The target is an ER-bound oxygenase mpaB/mpaB'/Rubber oxygenase catalytic domain-containing protein from Bacteroidota.

Target sequence: MNPLETFVKSDSVVRKIWSDSDNILFIFGACAGEFAQSKSVDWLFFTGKLPKDPIGRLFSTVVYAQQIIFEEKRKAERTLDNMKNIHKNVENERGYAIPNWAYQDVLYMLIAYTISAYELLNQTLSTDEKNEIFDVFRRVGLKMGIENLPTNFAHWEVHRQENLQLNYANSILTNQLFDAYRTHLGNFRFSILLSVQDMLLPKELKNAIGGYRIPNLIGMTKLYKYTKHICPINQLKFYLLPVQYRKMLRNLHRN

Starting nanobody, numbered sequentially along the chain: QVQLQESGGGLVQAGGSLRLSCAASGFTIRNTPMGWYRQAPGKEREFVAAILRGKIPVYADSVKGRFTISRDNAKNTVYLQMNSLKPEDTAVYYCAAPNKESSDLTFYWGQGTQVTVSS

Every structure and binding outcome here is a computed prediction, with nothing measured.

Problem 1. What does R53K do in the binder's CDR2?

Solution. It is predicted to weaken binding. Arg53 forms a salt bridge with target Asp42 and hydrogen bonds to target Ser171, Thr174 and the backbones of Ala36 and Ala169. The lysine variant cannot be placed reliably. Charge alone seems unable to replace arginine's broad, hydrogen-bonding guanidinium group.

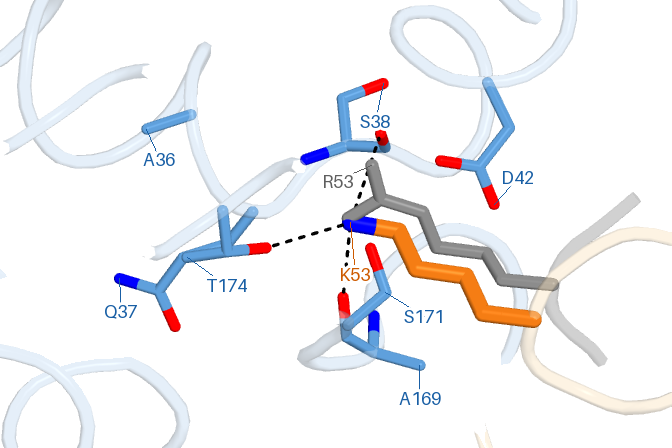
R53K, with the old side chain gray, the new one orange, and target residues including Asp42, Ser171 and Thr174 blue. Throughout, dashed lines are the polar contacts of just the one model drawn; the description keeps to bonds found in a majority of the models.

Problem 2. How does L52F fare next door?

Solution. Predicted binding weakens sharply, so the start remains the working design. Leu52 rests against target Asp42 and Trp43, while phenylalanine yields no dependable complex. Its rigid ring may fit poorly against this helix.

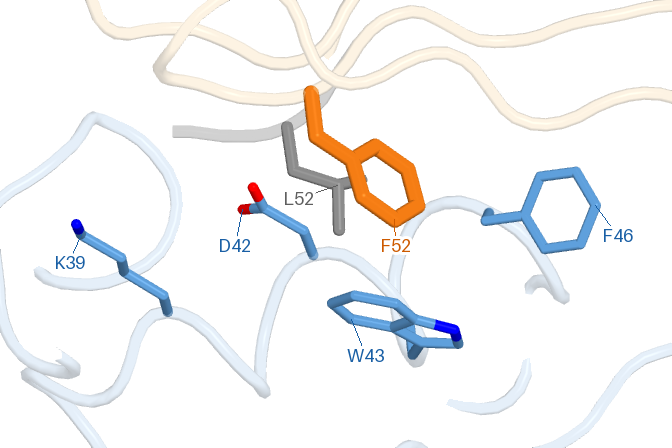
L52F beside target Lys39, Asp42, Trp43 and Phe46.

Problem 3. What about the same exchange in CDR3, L105F?

Solution. This mutation is predicted to strengthen binding greatly and joins the working design. Phe105 keeps leucine's contacts with target Phe45, Leu50 and Gln176, and adds Pro51, Lys52, Pro54 and Leu177. The ring probably fills this largely hydrophobic patch more completely. Elsewhere, binder Ile56 now meets target Lys39.

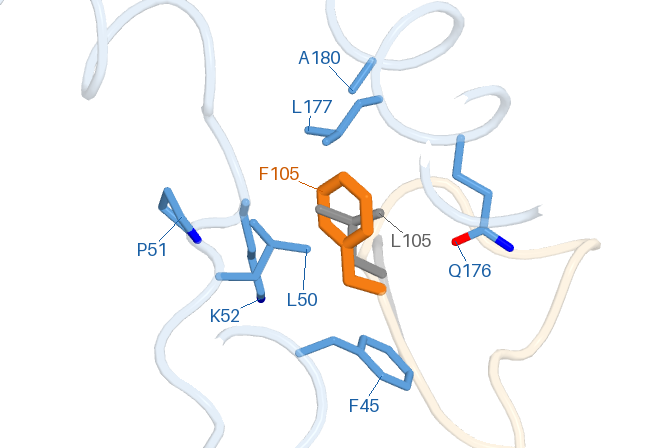
L105F among target Phe45, Leu50, Pro51, Gln176 and Leu177.

Problem 4. What follows from P33Y in CDR1?

Solution. Binding is expected to weaken severely. Pro33 nestles against target Asp42, Phe46 and Leu173, and with tyrosine no convincing arrangement emerges. The space probably suits only a compact residue.

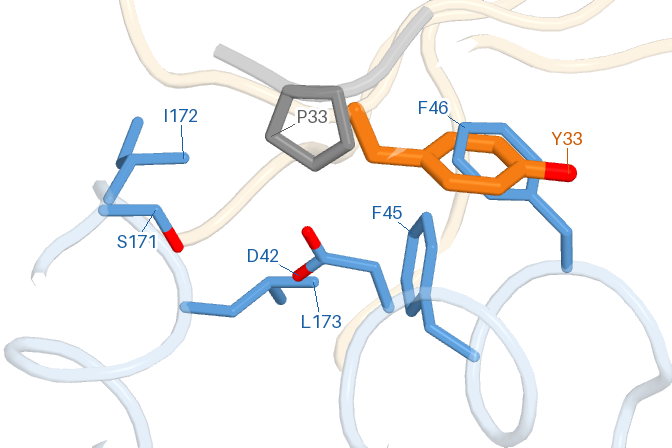
P33Y overlaid on the earlier pose, near target Asp42, Phe46 and Leu173.

Problem 5. Does K100S in CDR3 change anything?

Solution. Predicted binding stays about level, and Lys100 is retained. Both lysine and serine touch target Ile172, suggesting that the long chain and its charge add little.

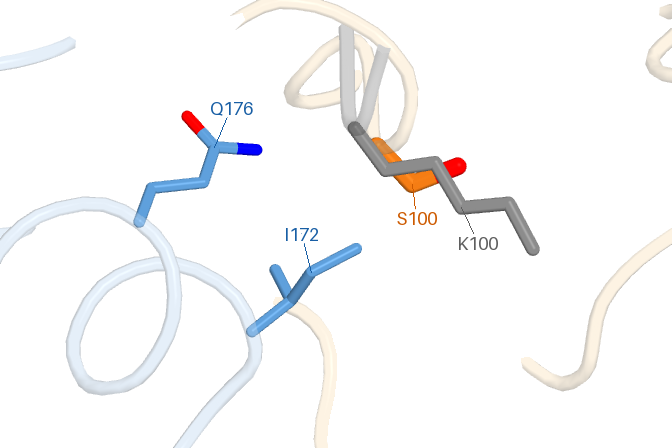
K100S beside target Ile172 and Gln176.

Problem 6. How does CDR2 respond to R53H?

Solution. The mutation is predicted to weaken binding. His53 keeps the hydrogen bond from its backbone to target Asp42 and gains one to the backbone of target Asn170, but arginine's salt bridge and other hydrogen bonds disappear. Taken with round 1, this suggests that the site needs reach, charge and several donors together.

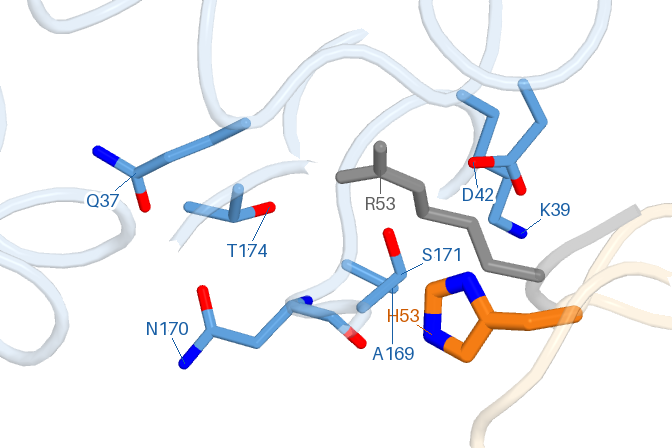
R53H with target Asp42, Ala169, Asn170 and Ser171.

Problem 7. What is the effect of I56T, also in CDR2?

Solution. Predicted binding strengthens, and the working design becomes L105F+I56T. Isoleucine only leans on target Lys39, whereas threonine also hydrogen bonds to it, a plausible source of the gain. Binder Leu52 picks up contacts with target Lys39 and Trp101, while binder Phe105 lets go of target Pro51.

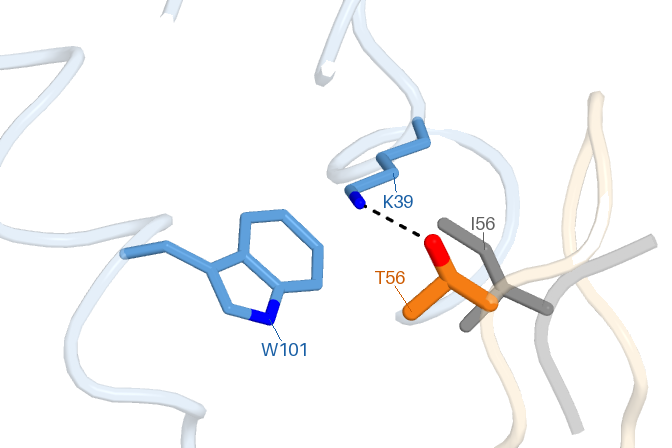
I56T beside target Lys39 and Trp101.

Problem 8. What happens with T56S at that same position?

Solution. Serine is predicted to weaken binding greatly. Thr56 both touches and hydrogen bonds to target Lys39, but the serine variant has no trustworthy placement despite keeping a hydroxyl. Threonine's methyl group may supply packing and hold the hydroxyl in position.

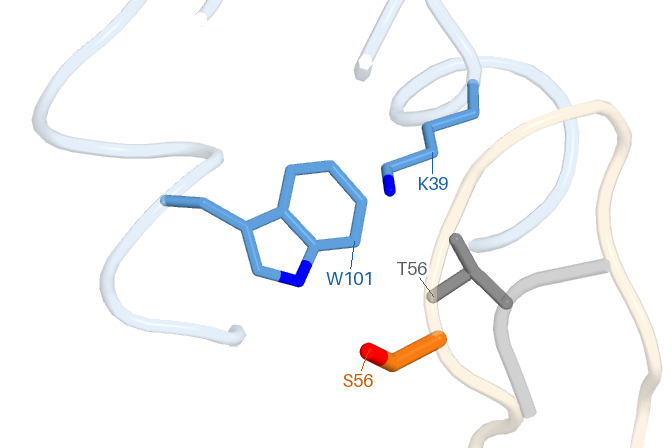
T56S superimposed on the earlier pose, with target Lys39 and Trp101.

Problem 9. Where does N99T in CDR3 lead?

Solution. Modelled binding is essentially unchanged, so Asn99 stays. Either residue hydrogen bonds to target Gln176 through its own backbone, which probably explains why the side chain can vary.

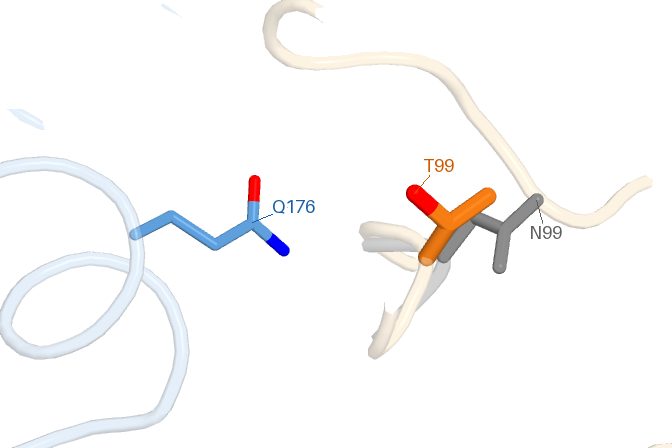
N99T next to target Gln176.

Problem 10. How does L52H perform in CDR2?

Solution. It weakens predicted binding markedly. Leu52 now lies against target Lys39, Asp42, Trp43 and Trp101, and histidine leaves the complex uncertain. Like phenylalanine, it puts a flat ring where a branched aliphatic chain seems to fit.

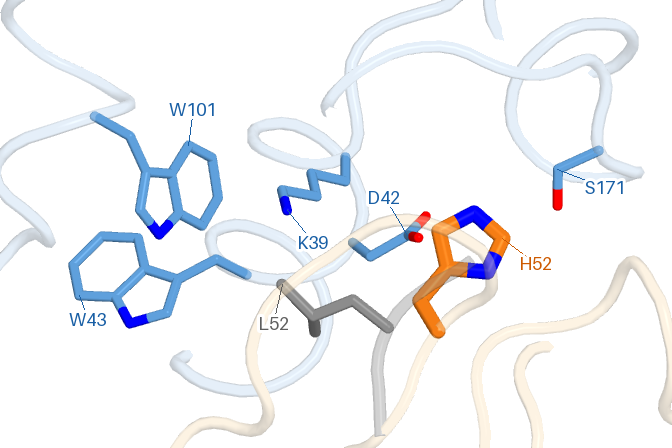
L52H laid onto the earlier pose, among target Lys39, Asp42, Trp43 and Trp101.

Problem 11. What does P33L do to CDR1's part of the interface?

Solution. Much weaker binding is predicted. Proline's contacts with target Asp42, Phe46 and Leu173 give way to an unreliable model. Leucine, like tyrosine, is larger and lacks proline's backbone constraint, so crowding or a changed loop shape could be responsible.

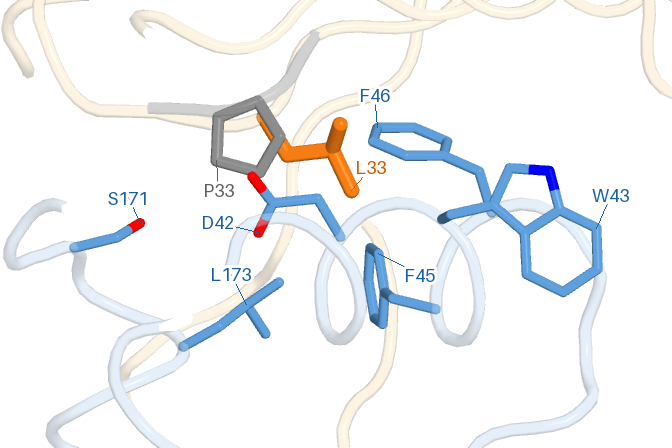
P33L overlaid on the earlier pose, near target Asp42, Phe46 and Leu173.

Problem 12. How does T56Q in CDR2 compare with the working design?

Solution. It is predicted to weaken binding steeply. Glutamine could in principle replace threonine's hydrogen bond to target Lys39, yet no credible complex results. Threonine and isoleucine both branch at the beta carbon, unlike serine and glutamine, so that shape may matter more than polarity.

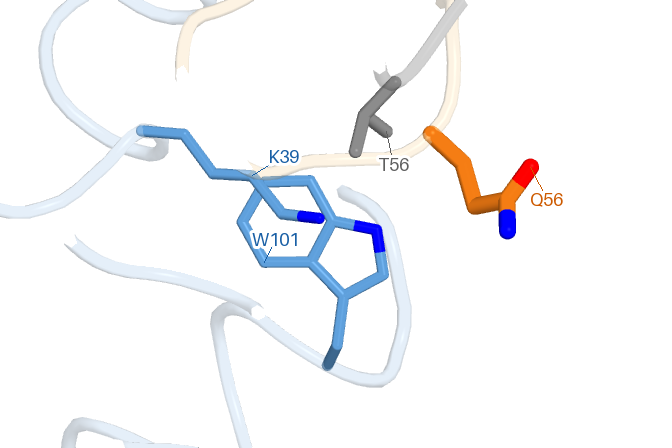
T56Q placed on the earlier pose, beside target Lys39 and Trp101.

Problem 13. What comes of F107E in CDR3?

Solution. Predicted binding holds roughly steady, and the mutation is not carried forward. Phe107 touches target Phe45 and Phe46, while glutamate reaches only Phe45. An aromatic ring appears dispensable here.

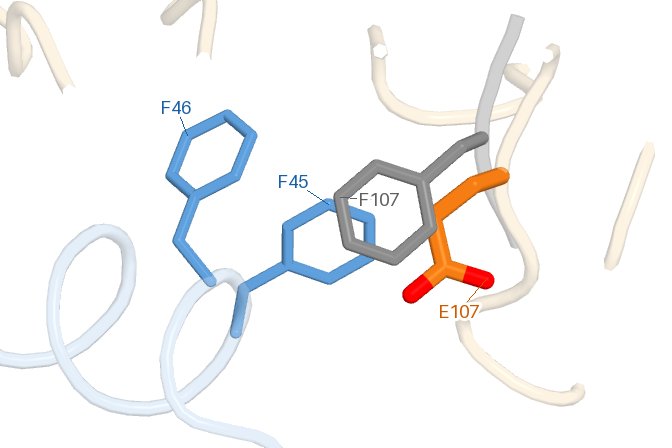
F107E beside target Phe45 and Phe46.

Problem 14. With L105F+I56T in place, what does L52F do?

Solution. Once again, it is expected to weaken binding greatly. Leucine fits against target Lys39, Asp42, Trp43 and Trp101, whereas the variant cannot be positioned with confidence. The same result in two backgrounds points to a local shape mismatch.

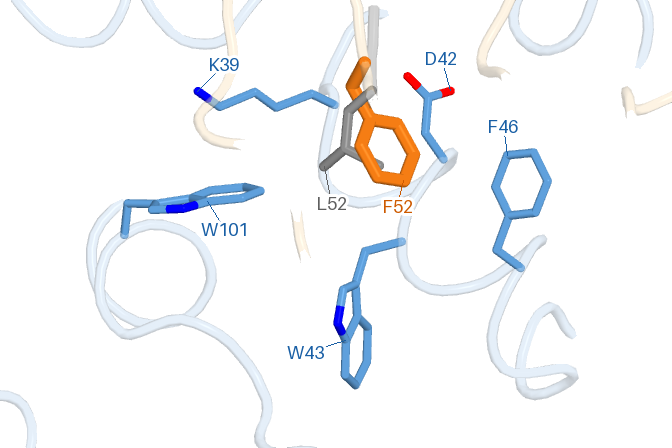
L52F superimposed on the earlier pose, with target Lys39, Asp42, Trp43 and Trp101.

Problem 15. What happens when D104R reverses a charge in CDR3?

Solution. Computed binding weakens sharply. Neither side chain makes a lasting target contact, so direct contacts do not explain this. The binder shifts, however: its Leu52 and Val58 lose target Trp43, and its Thr56 loses packing against target Lys39. An indirect effect on loop shape or electrostatics is possible.

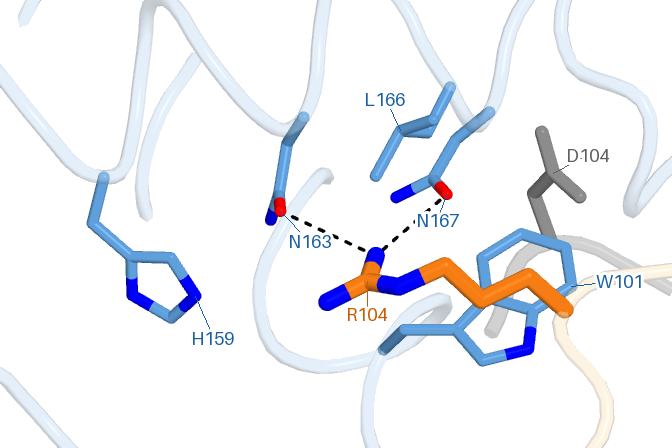
D104R with the old binder laid onto the new pose, showing target Trp101, His159, Asn163, Leu166 and Asn167.

Problem 16. How does A50W in CDR2 turn out?

Solution. Tryptophan is predicted to weaken binding drastically. Ala50 sits against target Phe46, and the variant finds no well-supported position. There is probably little room beyond alanine's methyl group.

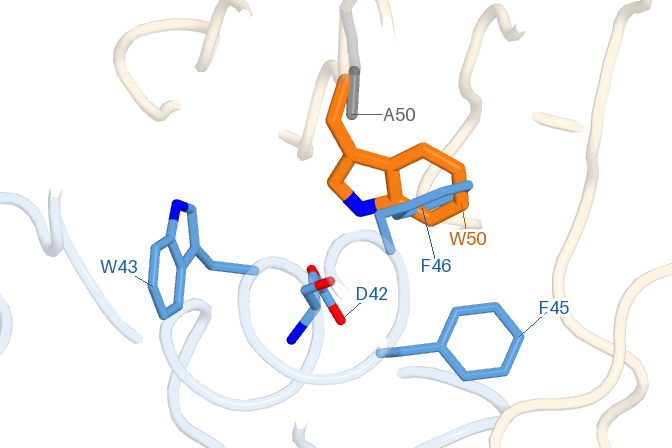
A50W overlaid on the earlier pose, near target Asp42, Trp43, Phe45 and Phe46.

Problem 17. What does A96S do at the base of CDR3?

Solution. It leaves predicted binding much the same, and Ala96 remains. Both residues only graze target Phe46, which may explain the tolerance. Binder Phe47 gains a contact with target Thr47, without evident benefit.

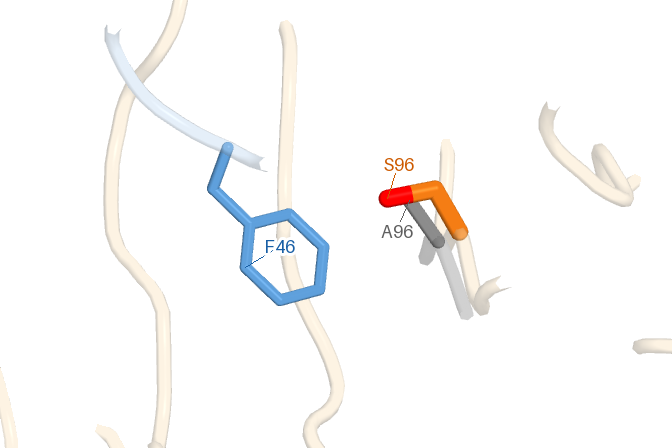
A96S beside target Phe46.

The best design in the series is L105F+I56T, predicted to bind far more strongly than the start, with a confidently modelled interface.

Its sequence: QVQLQESGGGLVQAGGSLRLSCAASGFTIRNTPMGWYRQAPGKEREFVAAILRGKTPVYADSVKGRFTISRDNAKNTVYLQMNSLKPEDTAVYYCAAPNKESSDFTFYWGQGTQVTVSS

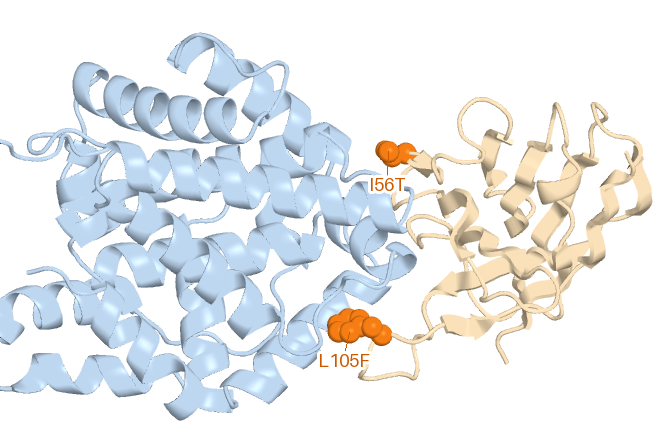
The whole final complex, with the target pale blue, the binder pale orange and the side chains of L105F+I56T as orange spheres.

The predictions favor a binder that covers target Trp43, Phe45 and Phe46 closely and satisfies the polar groups nearby. They prefer phenylalanine at binder position 105, against target Phe45, Leu50 and Leu177; arginine at 53, for target Asp42 and the surrounding backbone; and threonine at 56, offering both branching and a hydroxyl to target Lys39. The binder's compact Pro33, small Ala50 and aliphatic Leu52 complete the fit. Its Tyr37, Phe47, Val58, Asp61 and Pro98 also contact the target, though no round tests them.

The predictions argue against extra bulk at binder positions 33 and 50, rings at 52, lysine or histidine at 53, serine or glutamine at 56, and arginine at 104. Positions 96, 99, 100 and 107 each tolerate the one mutation tried, with no clear predicted gain.